# Changing a minibinder against a glutathione S-transferase domain protein

The target is a glutathione S-transferase N-terminal domain-containing protein from Sphingomonadaceae.

Target sequence: MNMSEFRPVLYLKASCPFCLKVAAFLCEADLLDGCDMREFWPGDEREQPIRAELAAHLETVTLPAMQYAPDAYMTESDAIIQHFAEQSGIDPDALPFFQYVVSGPMRRMREQFMEIRRLSQEAVPVA

Starting binder sequence: SEEEEIERKAKEIFEKNKDKSYEEIHEIFFGLLLYAMFGGFPSGIGEVRRVMKIYKIVMELKQ

Predicted complex (target, then binder):
């Protein structure tokens, strides 16, 4: 395992619940200190440089994102978490705070979003 | 000194909430994380790190 040869760079957007999920997981797992962090608020001066860097390596720029090797980037919060779980041997299901987050409030927010989207589509009048 | 402030805050939170369930404690800390990410701090991730350090101490004290 070659984890010690490259220090991952995490790209996080403030106000993003998926970025919160990643940050909280890494803190609970004691993995965040092994990463370099690049954070921006929507609209602040850090956003455009970060998005430009990511656009050079990703077909679609979304946050959270991670550089996990010199020329390798990934997105999707759950994929990032799985990457660290596989590399470190930490089981996310064994982390009580992370399990609270994913089985409760984050699950409820996702379900509420999908229901709102569904109701909005059903409410559109059929001519 | 930062560690001392974190330990002091953790003890304050633990004492205020020592009769609450694990789920109630998790709800409190999730709320603090939302505040860290949406509260306009210079580093939202820095606040998340601070909150999670406090959380770990509170959970150690509760055990």
């Amino acid at each position: 395992m070659n984890m010690s040869e490259f220090r991952p760079v995490l790209y996080l957007k403030a106000s993003c619940p998926f970025c919160l999920k990643v940050a909280a997981f890494l803190c609970e797992a004691d993995l965040l200190d092994g990463c370099d962090m690049r954070e921006f608020w929507p609209g602040d001066e850090r956003e455009q440089p970060i998005r430009a860097e990511l656009a050079a390596h990703l077909e679609t720029v979304t946050l959270p994102a991670m550089q996990y090797a010199p020329d390798a980037y990934m997105t999707e919060s759950d994929a990032i978490i799985q990457h660290f779980a596989e590399q470190s041997g930490i089981d996310p299901d064994a982390l009580p705070f992370f399990q609270y987050v994913v089985s409760g409030p984050m699950r409820r927010m996702r379900e509420q979003f999908m229901e709102i989207r569904r109701l909005s589509q059903e409410a559109v009048p059929v001519a | 000194s930062e560690e001392e402030e974190i330990e002091r805050k953790a003890k304050e939170i633990f004492e205020k909430n020592k009769d609450k369930s694990y789920e109630e404690i998790h709800e409190i800390f999730f709320g603090l994380l939302l505040y860290a990410m949406f509260g306009g701090f210079p580093s939202g991730i820095g606040e998340v790190r601070r909150v999670m350090k406090i959380y770990k101490i509170v959970m150690e004290l509760k055990q």

Every structure and outcome here is a computer prediction, with nothing measured at the bench.

## 1. Position 48

With the starting binder as our reference, what does glutamate in place of its Val48 do?

Predicted affinity falls, so valine stays. From the binder's third helix, Val48 rests against the target's Ala23. Glutamate gives up that contact and brings a negative charge near the target's Glu39, which loses its hydrogen bonds to binder Ser43 and Gly44. Repulsion between the acids is a likely cause.

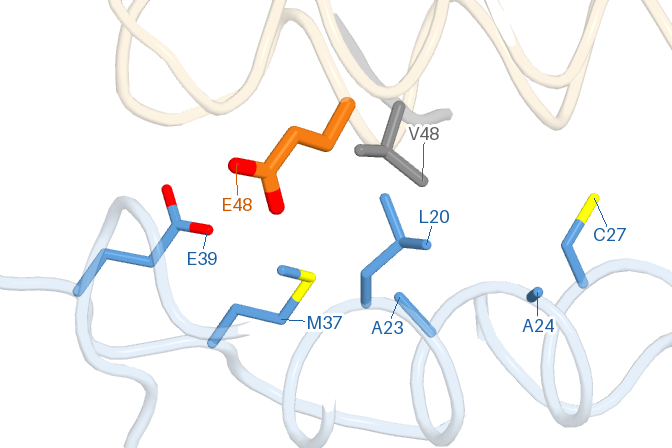
Glutamate (orange) in place of binder Val48 (gray), with target residues including Ala23 and Glu39 in blue. Only one of the repeated predictions is pictured each time, with dashes for its possible hydrogen bonds; the description keeps to bonds found in a majority of the models.

## 2. Position 55

How does the binder fare with proline in place of Tyr55, farther along the same helix?

The mutant scores far below the reference and is dropped. Tyrosine lies against the target's Phe97, whereas the proline mutant cannot be placed reliably enough to read its contacts. Proline has no aromatic ring and no backbone amide hydrogen, so it may both remove packing and disturb the helix.

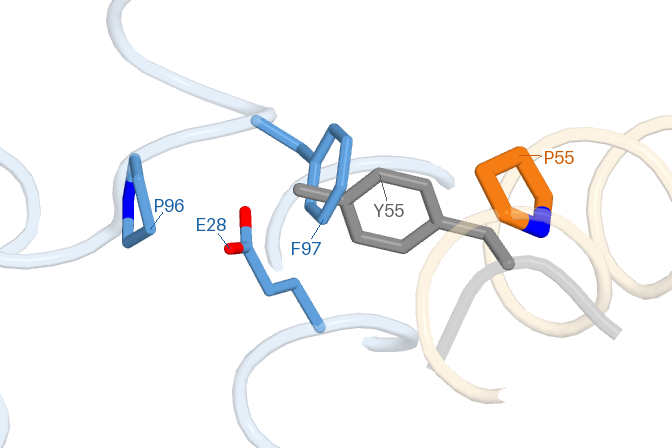
Proline in place of binder Tyr55, with target Glu28, Pro96 and Phe97.

## 3. Position 49

What would you expect from asparagine in place of the binder's Arg49?

Predicted binding is about the same, and the reference stands. This third-helix arginine touches the target's Leu32 and forms a salt bridge with its Asp33. Asparagine loses the bridge but keeps Leu32 and adds target Cys27, while binder Ile45 also reaches Leu32. Either the bridge contributes little or the new packing offsets its loss.

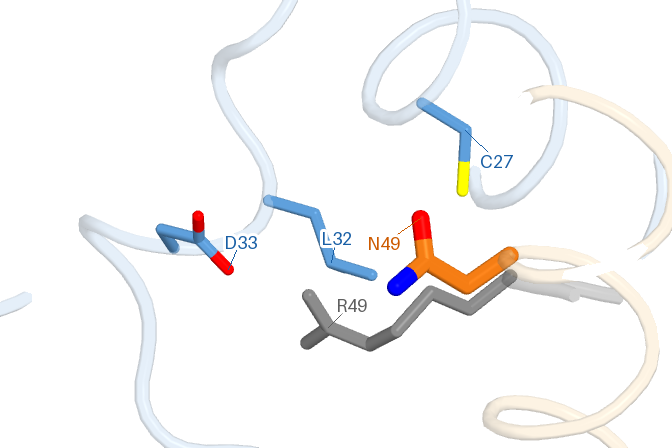
Asparagine in place of binder Arg49, with target Cys27, Leu32 and Asp33.

## 4. Position 34

Turning to the binder's second helix, what happens with alanine in place of Leu34?

This mutant scores level with the reference, and leucine is retained. Both side chains only graze the target's Leu20, so there seems to be little packing to lose by shortening this one.

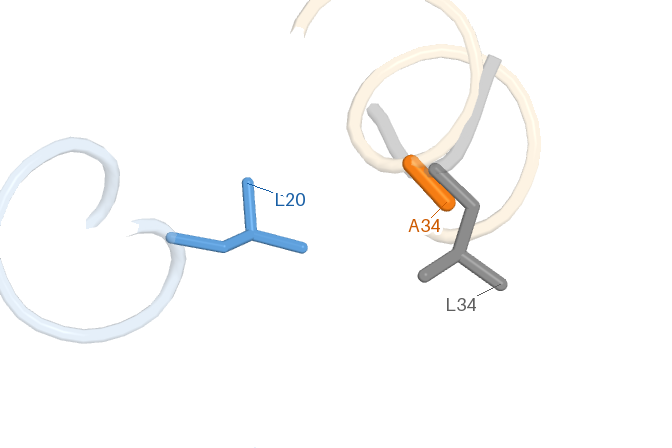
Alanine in place of binder Leu34, with target Leu20.

## 5. Position 45

Where does tryptophan in place of Ile45 leave the binder?

Predicted affinity hardly moves, so the change is not kept. Early in the third helix, isoleucine meets target Leu12, Met37 and Glu39, and its backbone hydrogen-bonds to Glu39. Tryptophan preserves all this and extends to target Cys19, Leu20 and Ala23. However, hydrogen bonds from binder Met37 to target Ser15 and binder Gly44 to target Glu39 disappear, perhaps cancelling the extra packing.

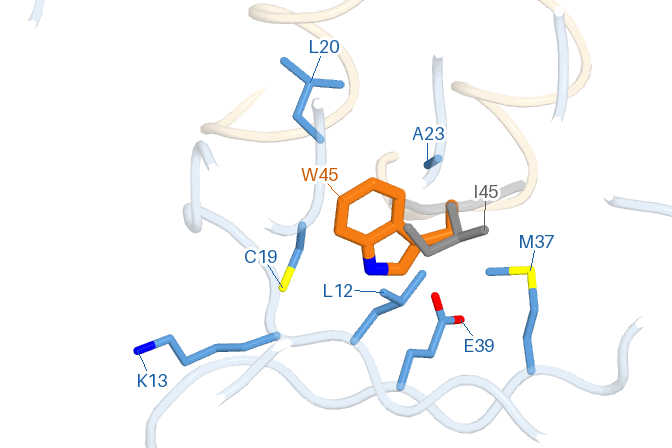
Tryptophan in place of binder Ile45, with target Leu12, Cys19, Leu20, Ala23, Met37 and Glu39.

## 6. Position 55

What about isoleucine in place of the binder's Tyr55?

Predicted binding is much weaker, and tyrosine stays. Isoleucine still touches the target's Phe97, but along the second helix, binder Phe30 leaves target Tyr100, binder Leu33 leaves target Leu20, and binder Met37 loses its backbone hydrogen bond with target Ser15. A branched aliphatic group may seat the binder differently from a flat ring.

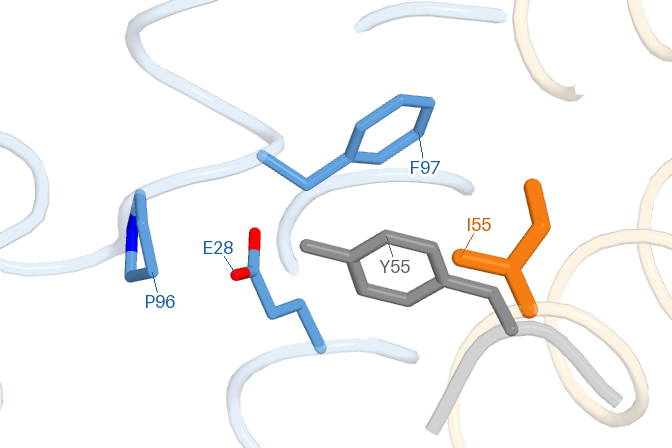
Isoleucine in place of binder Tyr55, with target Glu28, Pro96 and Phe97.

## 7. Position 55

And if the binder has valine in place of Tyr55?

It scores below the reference, though less severely, and is also set aside. Valine keeps the contact with target Phe97, yet binder Phe30 again parts from target Tyr100, and the backbone bond to target Ser15 is lost. Simply touching Phe97 appears insufficient. Tyrosine's shape may matter, and side chains branched next to the backbone also tend to suit helices less well.

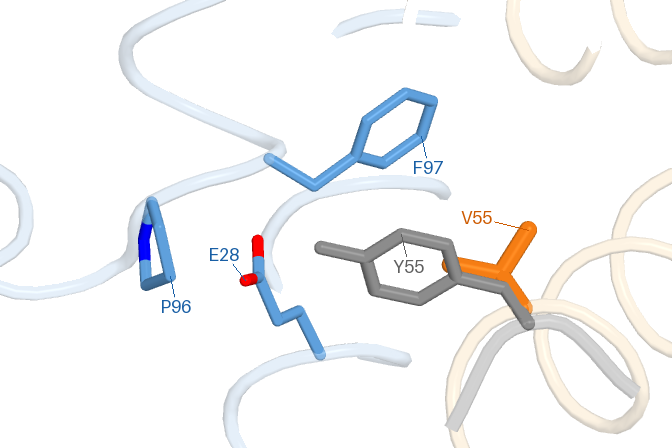
Valine in place of binder Tyr55, with target Glu28, Pro96 and Phe97.

## 8. Position 29

What follows from tryptophan in place of the binder's Phe29?

Predicted affinity drops, leaving the reference as it is. Either ring reaches from the second helix to the target's Phe97, and the mutant even adds a contact between binder Phe38 and target Pro17. The contacts do not explain the decline.

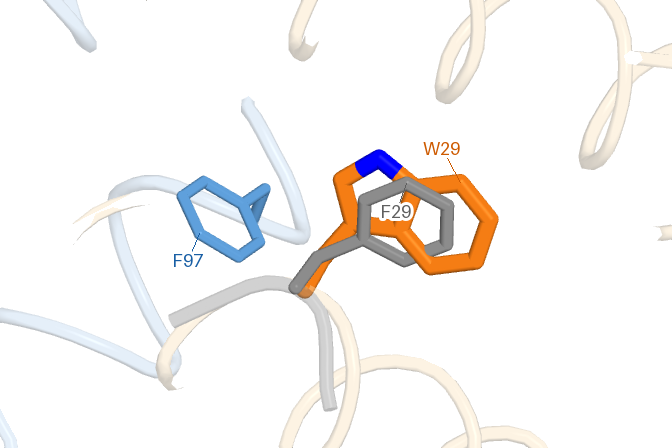
Tryptophan in place of binder Phe29, with target Phe97.

## 9. Position 38

How does methionine in place of the binder's Phe38 compare?

The mutant scores above the reference and takes over that role. Late in the second helix, phenylalanine sits against the target's Ser15, while methionine only brushes its Trp41. Elsewhere, binder Met37, Ile45 and Arg49 gain target Pro17, Ala23 and Cys27, respectively, although that Met37 loses target Cys19 and its backbone bond with Ser15. The benefit may be indirect, with a flexible side chain letting other residues settle.

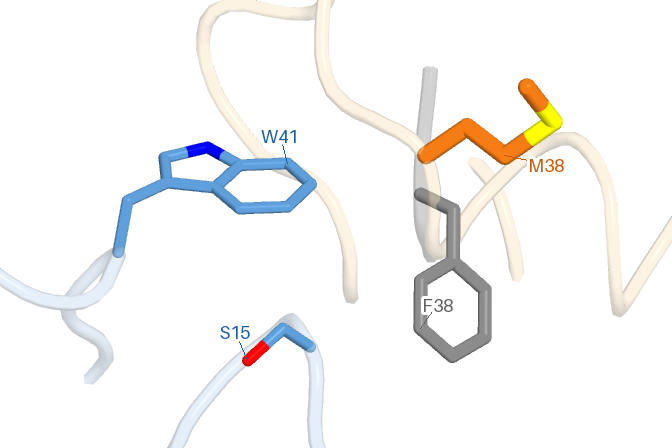
Methionine in place of binder Phe38, with target Ser15 and Trp41.

## 10. Position 44

With Met38 carried forward, what does methionine in place of the binder's Gly44 do?

Predicted affinity rises, making this the new reference. At the start of the third helix, glycine offers just a backbone hydrogen bond to the target's Glu39. Methionine keeps it and lays a side chain against target Ala14 and Cys19, while binder Met37 recovers its backbone bond with target Ser15. Filling unused space probably helps, and methionine may also steady the helix.

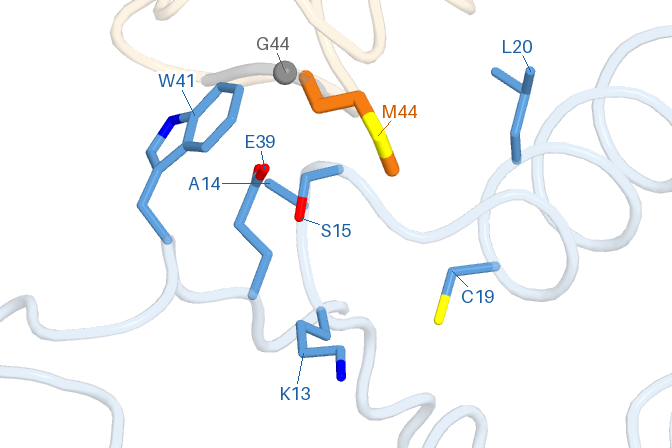
Methionine in place of binder Gly44, with target Ala14, Ser15, Cys19 and Glu39.

## 11. Position 30

What is your guess for tyrosine in place of the binder's Phe30?

There is no appreciable shift in predicted binding, and the change is not adopted. Both rings project from the second helix onto the target's Tyr100, Val101 and Pro105. The added hydroxyl gains no hydrogen bond, so this largely nonpolar patch seems to treat them alike.

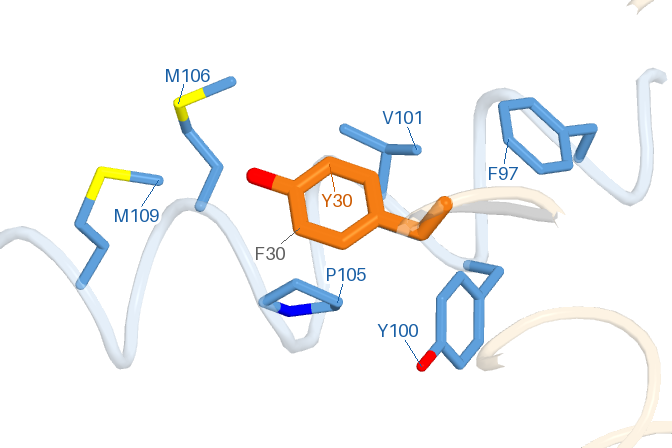
Tyrosine in place of binder Phe30, with target Tyr100, Val101 and Pro105.

## 12. Positions 26 and 30

What if the binder takes both arginine in place of His26 and tryptophan in place of Phe30?

Predicted binding is stronger, and both second-helix changes enter the reference. Arginine keeps histidine's contacts with target Phe97 and Tyr100 and adds Pro96. Tryptophan lets go of target Tyr100, holds Val101 and Pro105, and gains Leu20, Phe97 and Met106. Its broader ring plausibly covers this hydrophobic surface more fully, but this mutant alone cannot divide the credit.

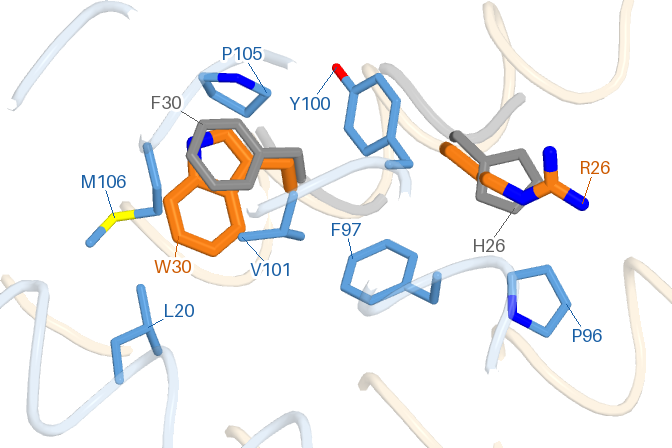
Arginine in place of binder His26 and tryptophan in place of binder Phe30, with target Leu20, Pro96, Phe97, Tyr100 and Met106.

## 13. Positions 26 and 60

How does the binder respond to histidine in place of Arg26 together with lysine in place of Glu60?

It scores about even with the reference, which is kept. Histidine loses target Pro96 but retains Phe97 and Tyr100, and binder Tyr55 gains a hydrogen bond to Phe97's backbone. Neither residue at position 60, in the third helix, makes lasting contact with the target. Unless these changes offset each other, the earlier gain probably comes from binder Trp30.

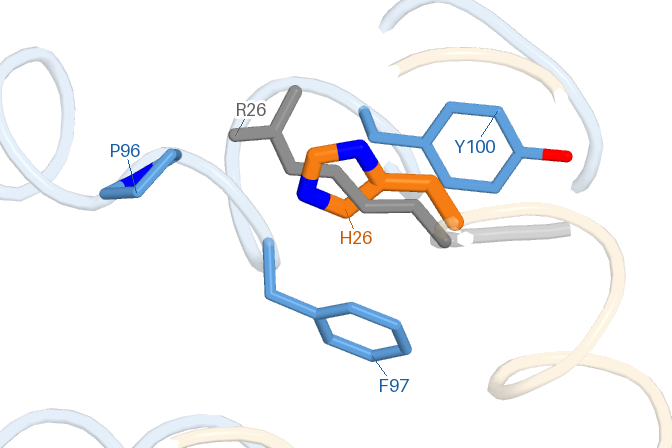
Histidine in place of binder Arg26, with target Pro96, Phe97 and Tyr100.

## 14. Position 26

What comes of alanine in place of the binder's Arg26?

Predicted affinity holds roughly steady, and arginine remains. Even alanine touches target Phe97 and Tyr100. It misses target Pro96, but binder Tyr22 now lies against that residue and hydrogen-bonds to the backbones of Pro96 and Phe97. A long, charged side chain seems unnecessary here, perhaps partly because a neighbor can compensate.

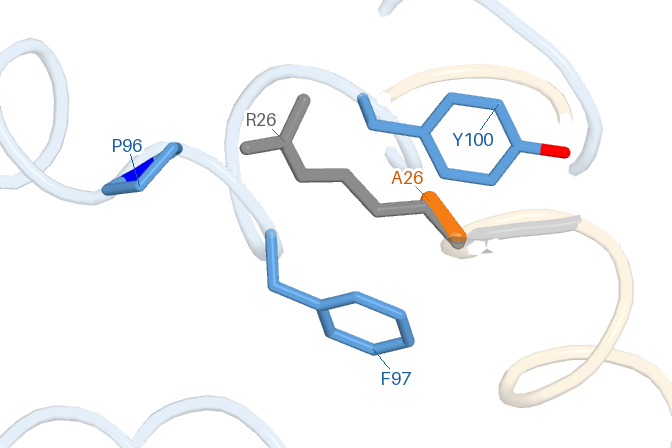
Alanine in place of binder Arg26, with target Pro96, Phe97 and Tyr100.

## 15. Position 33

What would tyrosine in place of the binder's Leu33 bring?

Weaker predicted binding results, so leucine stays. From the second helix, it nestles against target Leu20 and Phe97. Tyrosine keeps both and adds target Ala24, but binder Met52 loses Ala24, binder Met38 loses its current contact with target Ser15, and binder Lys56 loses a hydrogen bond to target Cys27's backbone. The larger, more polar side chain may crowd a site that leucine already fills.

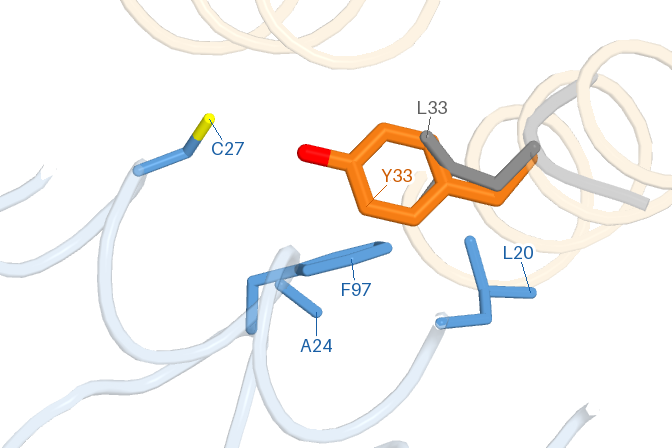
Tyrosine in place of binder Leu33, with target Leu20, Ala24, Cys27 and Phe97.

## 16. Position 44

How about phenylalanine in place of the binder's Met44?

The two score much alike, and methionine is retained. In the present reference it touches target Leu12 and Ala14, with a backbone hydrogen bond to Glu39. Phenylalanine maintains these and adds target Leu20 and Trp41, while binder Met38 slips off target Ser15. Either hydrophobic side chain appears to fill the space adequately.

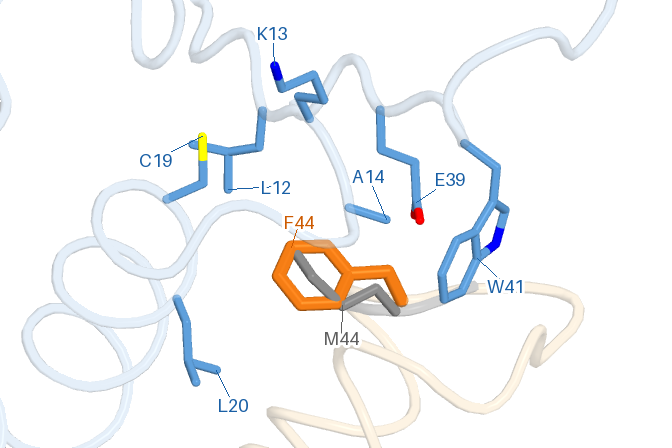
Phenylalanine in place of binder Met44, with target Leu12, Ala14, Leu20, Glu39 and Trp41.

## 17. Positions 37 and 52

What happens to a binder with histidine in place of Met37 and isoleucine in place of Met52?

Its predicted affinity falls, and neither change is kept. On the second helix, histidine preserves contacts with target Ser15, Cys16 and Leu20 but loses Pro17. On the third, isoleucine keeps target Cys27, Glu28 and Phe97 but loses Ala24. Binder Trp30 also leaves Phe97. Flexible methionines may follow these surfaces more closely, though we cannot tell which change is responsible.

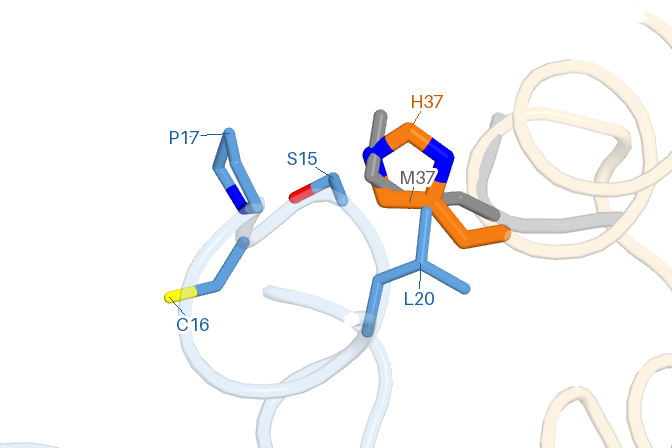
Histidine in place of binder Met37, with target Ser15, Cys16, Pro17 and Leu20.

## 18. Position 40

In the loop between those helices, what does tyrosine in place of the binder's Gly40 do?

Predicted binding is essentially unchanged, so the reference keeps glycine. Glycine scarcely reaches the target's Trp41, whereas tyrosine rests against it. That contact may be worth little, or may be offset by reduced freedom in the loop.

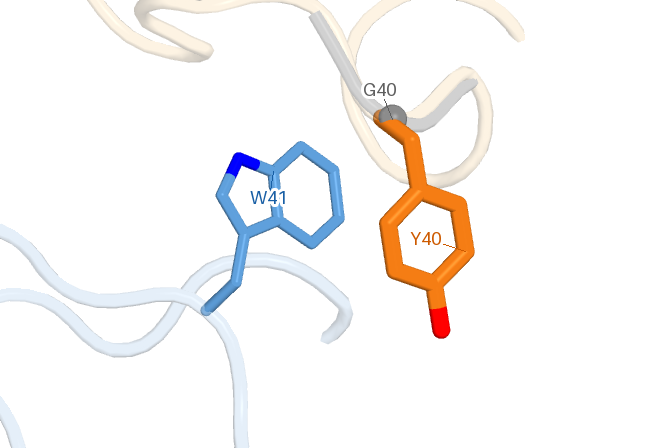
Tyrosine in place of binder Gly40, with target Trp41.

## 19. Positions 49 and 55

Where would you place a binder with leucine in place of Arg49 and tryptophan in place of Tyr55?

This mutant scores below the reference and is discarded. Leucine loses the salt bridge to target Asp33, keeps Leu32 and adds Cys27. Tryptophan still meets target Phe97, but binder Arg26 and Trp30 both lose that ring, and Arg26 also leaves target Pro96. Since asparagine at 49 gives up the same bridge harmlessly, suspicion falls on position 55, although neither change is tested alone.

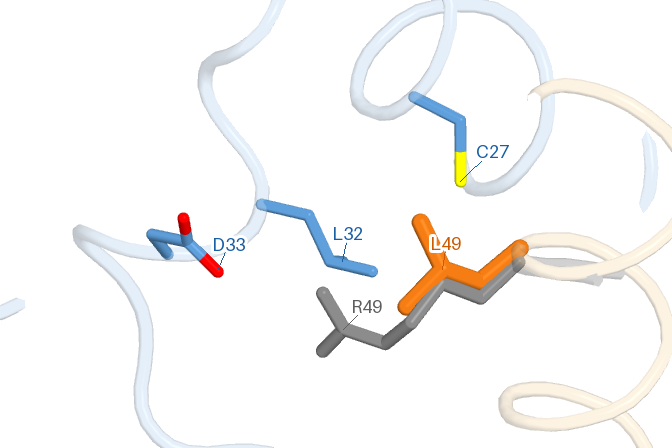
Leucine in place of binder Arg49, with target Cys27, Leu32 and Asp33.

## What this target wants

The best design overall is mutant 12, which scores far above the start and has a confidently predicted interface. It carries arginine in place of His26, tryptophan in place of Phe30, and methionine in place of both Phe38 and Gly44.

Final binder sequence: SEEEEIERKAKEIFEKNKDKSYEEIREIFWGLLLYAMMGGFPSMIGEVRRVMKIYKIVMELKQ

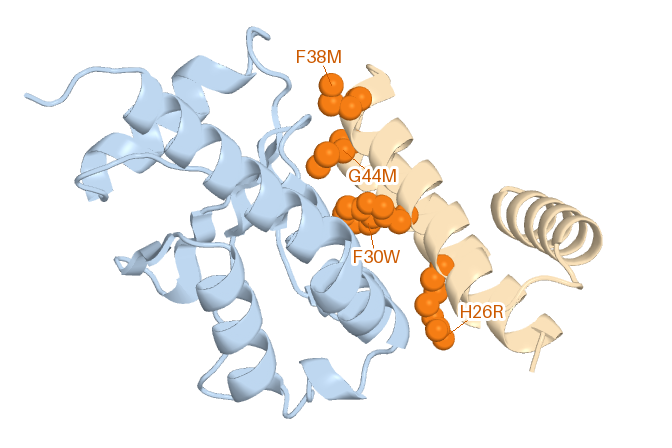
The whole final complex, with the target pale blue, the binder pale orange and side chains that differ from the start as orange spheres.

The predictions favor closely fitted hydrophobic packing around the target's Phe97 and Leu20, supplied by binder Phe29, Trp30, Leu33, Met37, Met52 and Tyr55. A broad ring seems to suit position 30, while phenylalanine at 29, leucine at 33 and especially tyrosine at 55 outscore the alternatives tried. Methionine is preferred to phenylalanine at 38.

Near the target's Leu12, Ala14 and Glu39, they favor methionine or phenylalanine at binder position 44 and isoleucine or tryptophan at 45, with backbone hydrogen bonds to Glu39 and nonpolar Val48 nearby. Binder Phe41, Ser43 and Lys56 add polar links whose importance is untested, while positions 26, 34, 40 and 49 tolerate the single changes tried.

For predicted affinity, the things to avoid are an acid at binder position 48, proline or a branched aliphatic residue at 55, extra bulk at 29 or 33, and histidine at 37 paired with isoleucine at 52. Added contact alone is a poor guide: the predictions appear to favor side chains that fill open space while leaving their neighbors well seated.